# A minibinder for a Vibrionaceae flavodoxin-like domain

The target was a flavodoxin-like domain-containing protein from Vibrionaceae, possibly represented here by just one of its domains. The binding site combined helical residues (Asn76, Asp77, Gln78, Glu111, Gln114 and Gln115) with loop residues (Phe79, Leu81, Pro83 and Gln117), setting nonpolar side chains among polar ones.

Target sequence: MAKIGVFVGSVFGGAEDVAQDVITQLSSNGHTAQLYLDPQLDDFLAYQNDTIVVITSTTGQGEVPDNLLPLYVALNDQFPLMPKLSYGVISMGDSSYGEDRYCGAGRQFDEMLQQLQAKPVAERLDIDACVSFDALEAALPWLSRFLKQIV

Starting binder, 94 residues: SLEEAVEEFKEAVEKKDEGEIHDALSKILQLVEEASKESPEAEAEAKKKLNEVLDVLIENVEDPEIIEMLEEAKAEKFGKGMVKKMAKALVKMQ

All structures and changes in binding described here were predicted, and none was measured.

The binder initially met the target with two helices. On helix 2, Ser26 hydrogen-bonded to target Gln117, Gln30 lay against Pro83, and Glu33 rested on Leu81. On helix 5, Lys80 and Lys84 hydrogen-bonded to the backbone of target Gln78 and Asn76, respectively, and joined Ala87 around Phe79. Further along, Lys88 touched target Gln115, and Val91 met both Gln114 and Gln115.

Each round altered the parent sequence, meaning the best design up to that point, and was compared with it.

## The Gln78–Leu81 stretch and the binder's periphery

Round 1 combined E33Q with K80F and ranked worse. The variant could not be placed reliably on the target, so its contacts were unknown. Gln33 removed a charge beside target Leu81, while a phenylalanine side chain could not donate the hydrogen bond that Lys80 had made to the Gln78 backbone. Either change could have been responsible, and neither was kept.

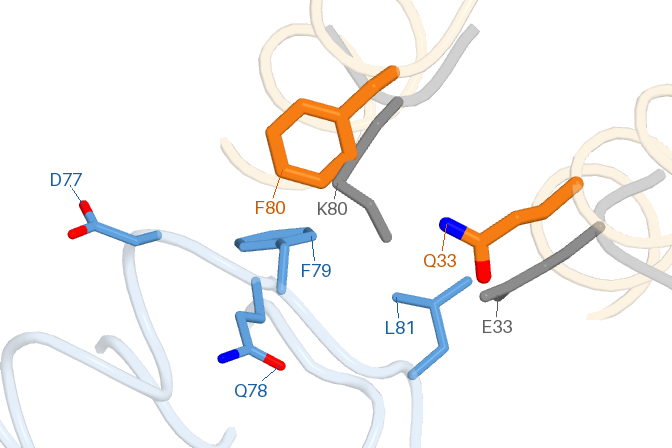
K80F and E33Q near target Asp77, Gln78, Phe79 and Leu81, with old side chains in gray, new ones in orange and target residues in blue. These views use one predicted model apiece and draw its polar contacts as dashes; the text goes by what most predictions agree on, which may be fewer bonds.

Round 2 made P40E in helix 3, and the predicted effect was neutral. Neither proline nor glutamate there made a lasting contact with the target. Binder Lys80 lost its hold on target Gln78 and Phe79 without an evident penalty, and the parent sequence stayed.

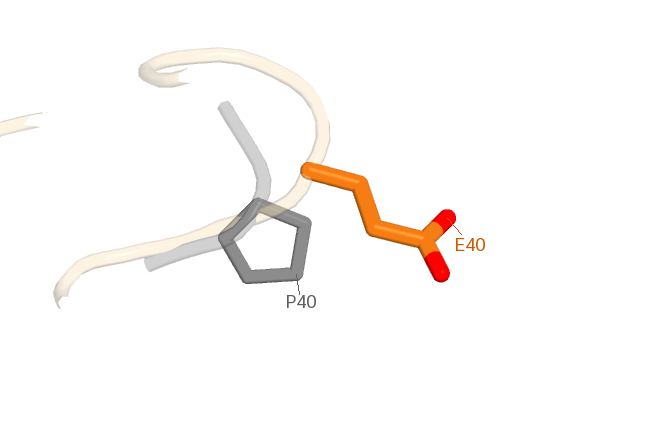
P40E, with no target residue close enough to be drawn.

## Around Phe79, Pro83 and Gln117

Round 3 introduced A87S in helix 5 and gave a large predicted gain. Serine sat against target Phe79 as alanine had, adding a hydroxyl while remaining small. Elsewhere, binder Gln30 gained a hydrogen bond to target Gln117, Ser26 switched to a backbone hydrogen bond with that residue, and Lys80 left Phe79. The benefit may have come from a subtle reseating of the binder, since the hydroxyl had no evident partner on the target. A87S entered the parent sequence.

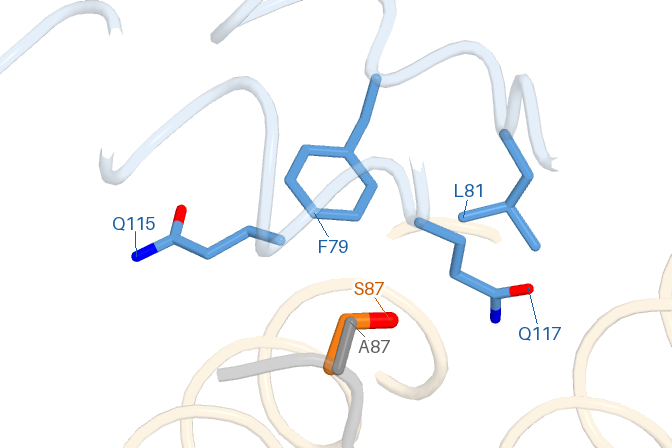
A87S with target Phe79, Leu81, Gln115 and Gln117.

In round 4, Q30V in helix 2 was predicted to be tolerated, with no advantage. Valine kept the contact with target Pro83 but could not hydrogen-bond to Gln117. Binder Ser26 returned to its original bond with Gln117, while Lys80 shifted its packing from Gln78 to Phe79 and bonded to the Phe79 backbone. Nonpolar contact with the proline, helped by these adjustments, apparently sufficed. Gln30 was retained.

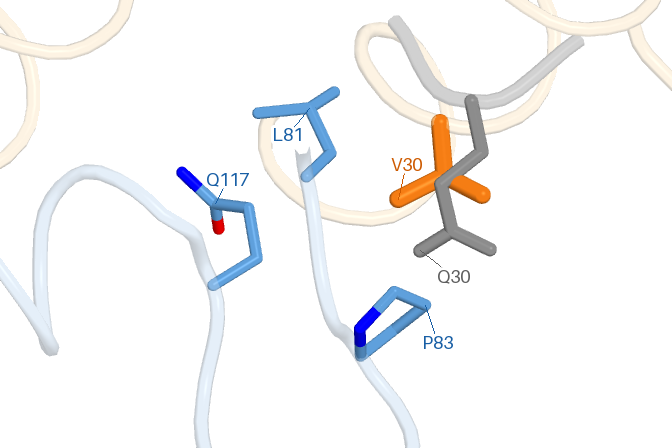
Q30V beside target Leu81, Pro83 and Gln117.

Round 5 tested K48E, which ranked about level with the parent sequence. This charge reversal in helix 3 lay away from the target in both forms. Binder Lys80 regained contact with target Phe79, but the change was not adopted.

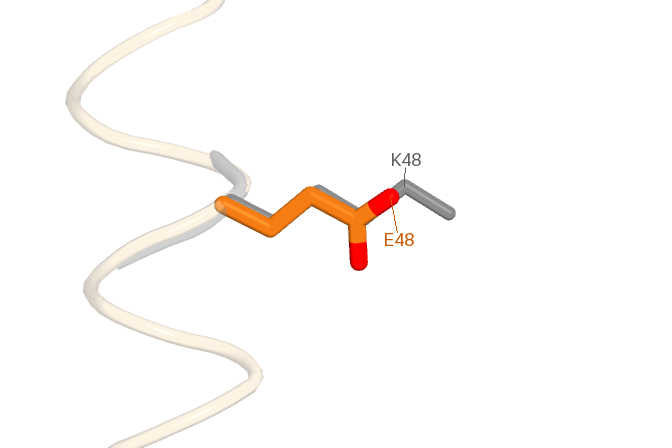
K48E, with no target residue within drawing range.

For L29F in round 6, the predicted effect was negative. Both side chains at this helix 2 position only grazed target Leu81 and Gln117, and binder Lys80 stopped packing against Gln78. The ring added bulk without adding interface and may have disturbed the binder's own packing. Leu29 stayed.

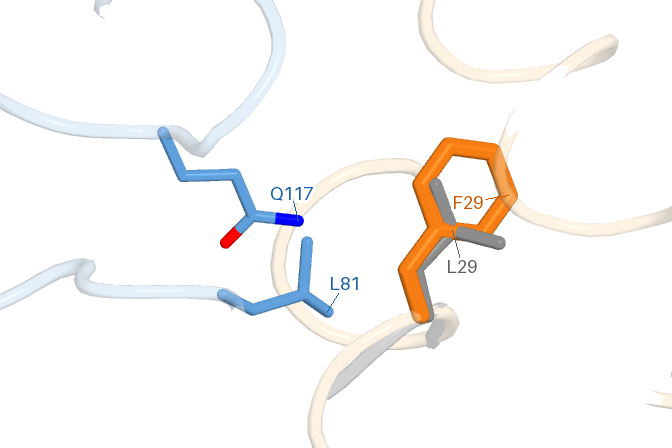
L29F near target Leu81 and Gln117.

Round 7 tried S26F, with essentially no predicted change in binding. The backbone hydrogen bond to target Gln117 survived, as suits a bond that needs no particular side chain. The new ring leaned on Gln117 and binder Lys80 touched Phe79 again, yet this extra contact brought no benefit. The parent sequence kept serine.

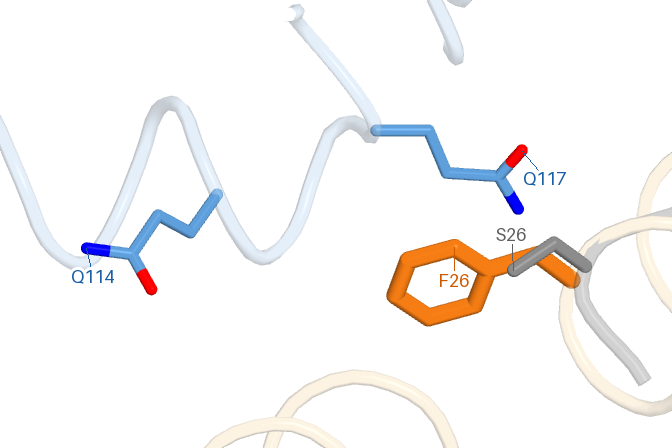
S26F beside target Gln114 and Gln117.

## The Asn76–Gln78 backbone and the Pro83 contact

Round 8 paired K80L with K84T and produced a large predicted loss. No dependable binding arrangement emerged. In the parent sequence, these helix 5 lysines reached the backbone of target Gln78 and Asn76, with Lys84 also lying along Phe79. Lysine offers a long nonpolar stem and a hydrogen-bond donor at its tip, whereas leucine lacks the donor and threonine the reach. That plausibly explained the loss, though the two discarded changes could not be judged separately.

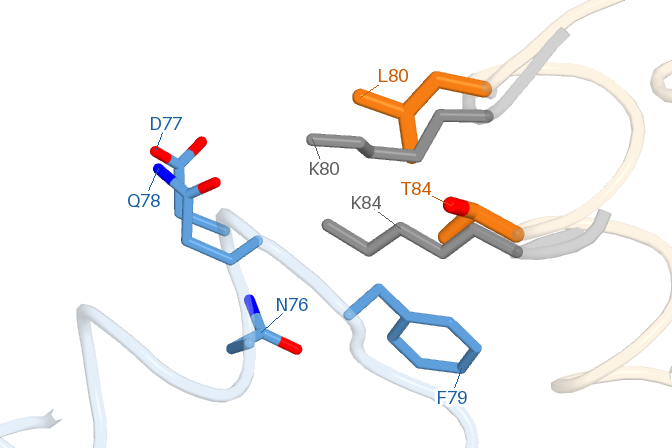
K80L and K84T laid onto the earlier design's pose, near target Asn76, Asp77, Gln78 and Phe79.

With Q30S in round 9, the binder was predicted to bind worse. Serine preserved a hydrogen bond to target Gln117 but no longer reached Pro83, and binder Lys80 lost its packing against Gln78. Set beside the tolerated valine, this suggested that covering Pro83 mattered more at position 30 than bonding to Gln117. The change was dropped.

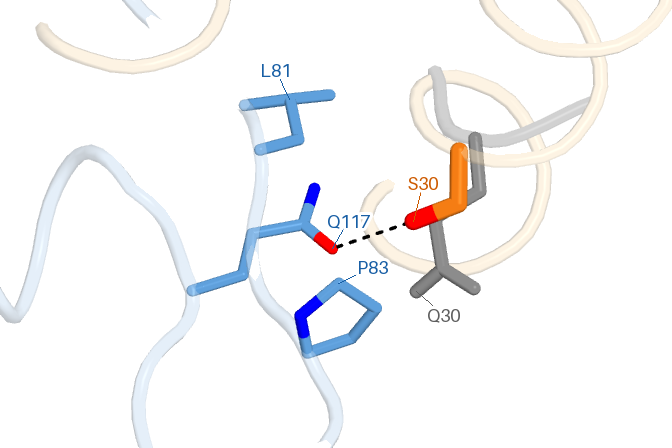
Q30S with target Leu81, Pro83 and Gln117.

Round 10 joined Q30N to K84Y, a combination predicted to be severely damaging. Its position on the target was too uncertain for contacts to be assigned. Asparagine shortened the side chain that had spanned target Pro83 and Gln117, and tyrosine put a rigid ring where flexible lysine had reached the Asn76 backbone. Either or both could have hurt, and the parent sequence stood.

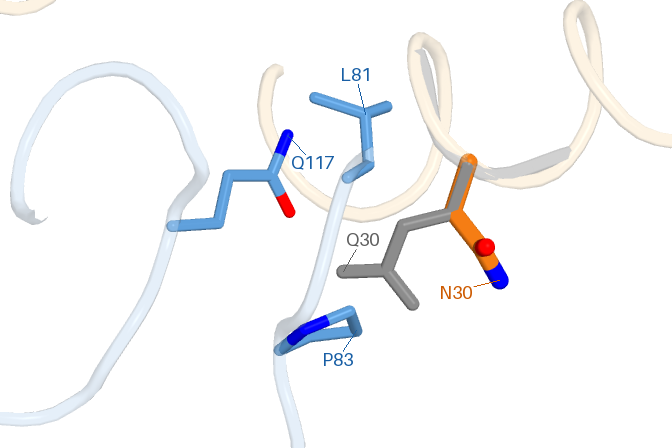
Q30N laid onto the earlier design's pose, near target Leu81, Pro83 and Gln117.

## The Leu81 edge and outlying positions

E33I, in round 11, led to a predicted loss. Isoleucine rested on target Leu81 as glutamate had, while binder Lys80 added a hydrogen bond to the Asp77 backbone and contact with Phe79. These contacts did not explain the result, but a more hydrophobic partner for Leu81 was evidently not enough. Isoleucine was not kept.

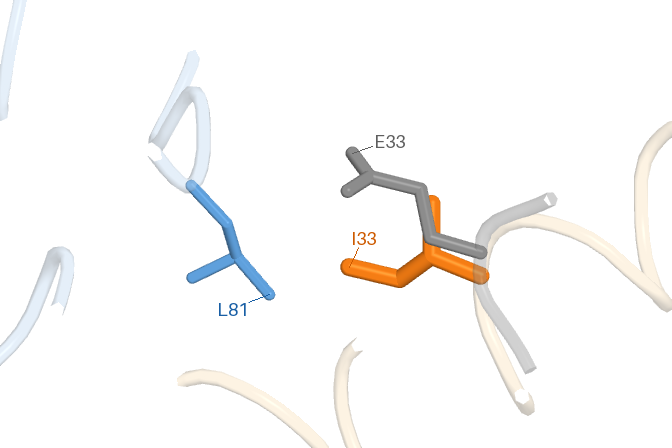
E33I against target Leu81.

Round 12 combined E33D with K49L and ranked better. The shorter aspartate kept the negative charge but only brushed target Leu81, and position 49 in helix 3 stayed clear of the target. Binder Lys80 moved its backbone hydrogen bond and its packing from target Gln78 to Phe79. The acid might have suited this edge, or leucine might have steadied the binder's helix, but their effects were not separated. Both joined the parent sequence.

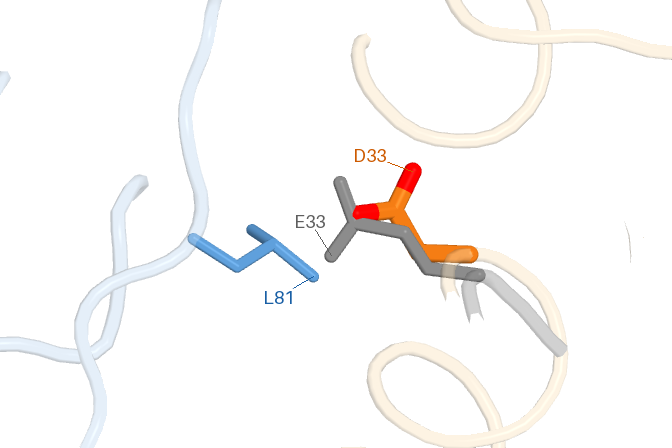
E33D beside target Leu81.

In round 13, D23E made no appreciable difference to predicted binding. The longer side chain kept the same charge in helix 2 and still found no stable partner on the target. Asp23 remained.

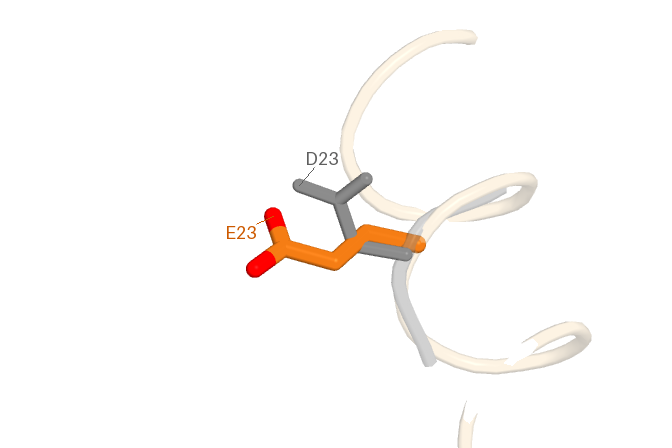
D23E, with no target residue near enough to show.

Round 14 brought L29M together with L50A, and the variant was predicted to bind worse. Methionine skimmed target Leu81 and Gln117 just as leucine had, and position 50 in helix 3 remained outside the interface. Although binder Val83 gained contact with Leu81, replacing the leucines may have weakened the binder's interior. Neither change was carried forward.

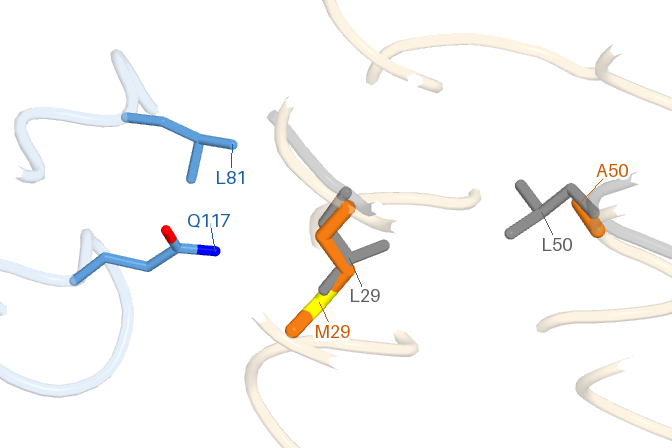
L29M and L50A, with target Leu81 and Gln117.

## The binder's loop and the start of helix 5

Round 15 made F78G in the binder loop before helix 5, and it was predicted to be advantageous. Neither residue held a contact with the target. However, binder Val83 settled against target Leu81 and Lys88 formed hydrogen bonds to Asn76 and Gln115, while Lys80 gave up packing on Phe79. Glycine's backbone freedom may have let helix 5 sit more favorably. F78G became part of the parent sequence.

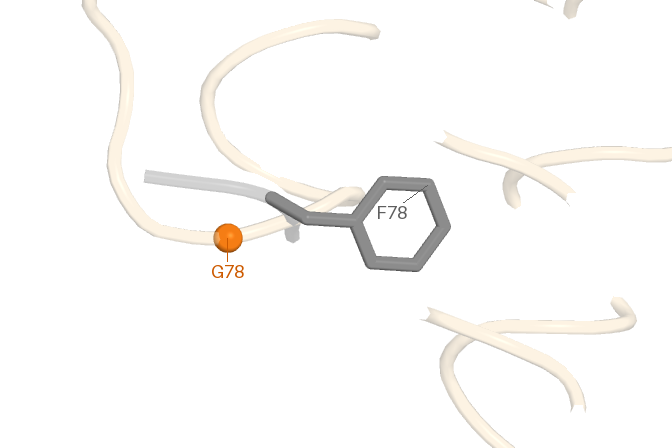
F78G, with no target residue close enough to appear.

For G81E in round 16, the predicted effect was negligible. This helix 5 position engaged the target with neither residue, and the binder kept Gly81.

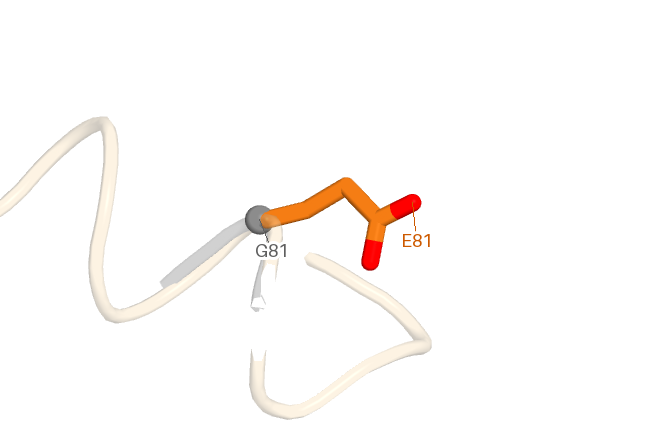
G81E, with no target residue in drawing range.

## What the target asks of a binder

The best design came from round 15 and carried E33D, K49L, F78G and A87S. It ranked far better than the start, with a confidently predicted interface.

Final sequence: SLEEAVEEFKEAVEKKDEGEIHDALSKILQLVDEASKESPEAEAEAKKLLNEVLDVLIENVEDPEIIEMLEEAKAEKGGKGMVKKMSKALVKMQ

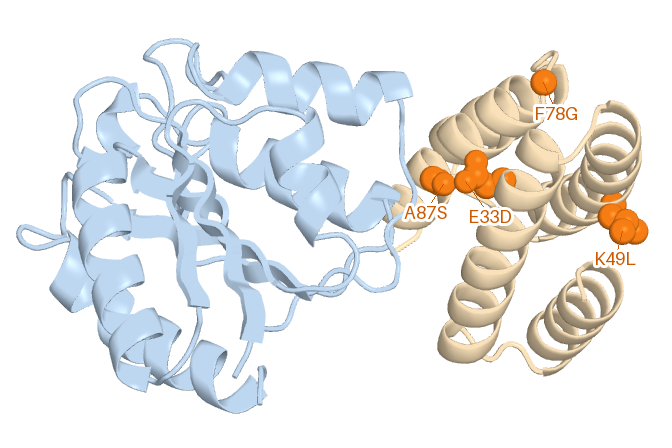
The final complex, with the target in pale blue, the binder in pale orange and side chains that differ from the start as orange spheres.

On helix 5, the predictions favored small, polar Ser87 against target Phe79, and long hydrogen-bond donors around it. In the final model, Lys80 bonded to the backbone of target Gln78 and Phe79, Lys84 to the Asn76 backbone, and Lys88 to Asn76 and Gln115. Nonpolar Val83 covered target Leu81 and Val91 met Gln114 and Gln115, though neither valine was varied. Glycine was preferred to phenylalanine at binder position 78 in the preceding loop.

On helix 2, the predictions favored a residue 30 able to cover target Pro83, either glutamine or valine. Position 26 held Gln117 through its backbone and accepted a small or a bulky side chain. Position 33, which touched Leu81 in the final model, did best as an acid, although aspartate was tested only alongside Leu49.

The predictions argued against serine at binder position 30, isoleucine at 33 and phenylalanine at 29. They also counselled caution in replacing Lys80 or Lys84, since every variant that did so ranked worse, albeit always with a second change present. Added hydrophobic bulk brought no predicted gain at the interface positions where it was tried.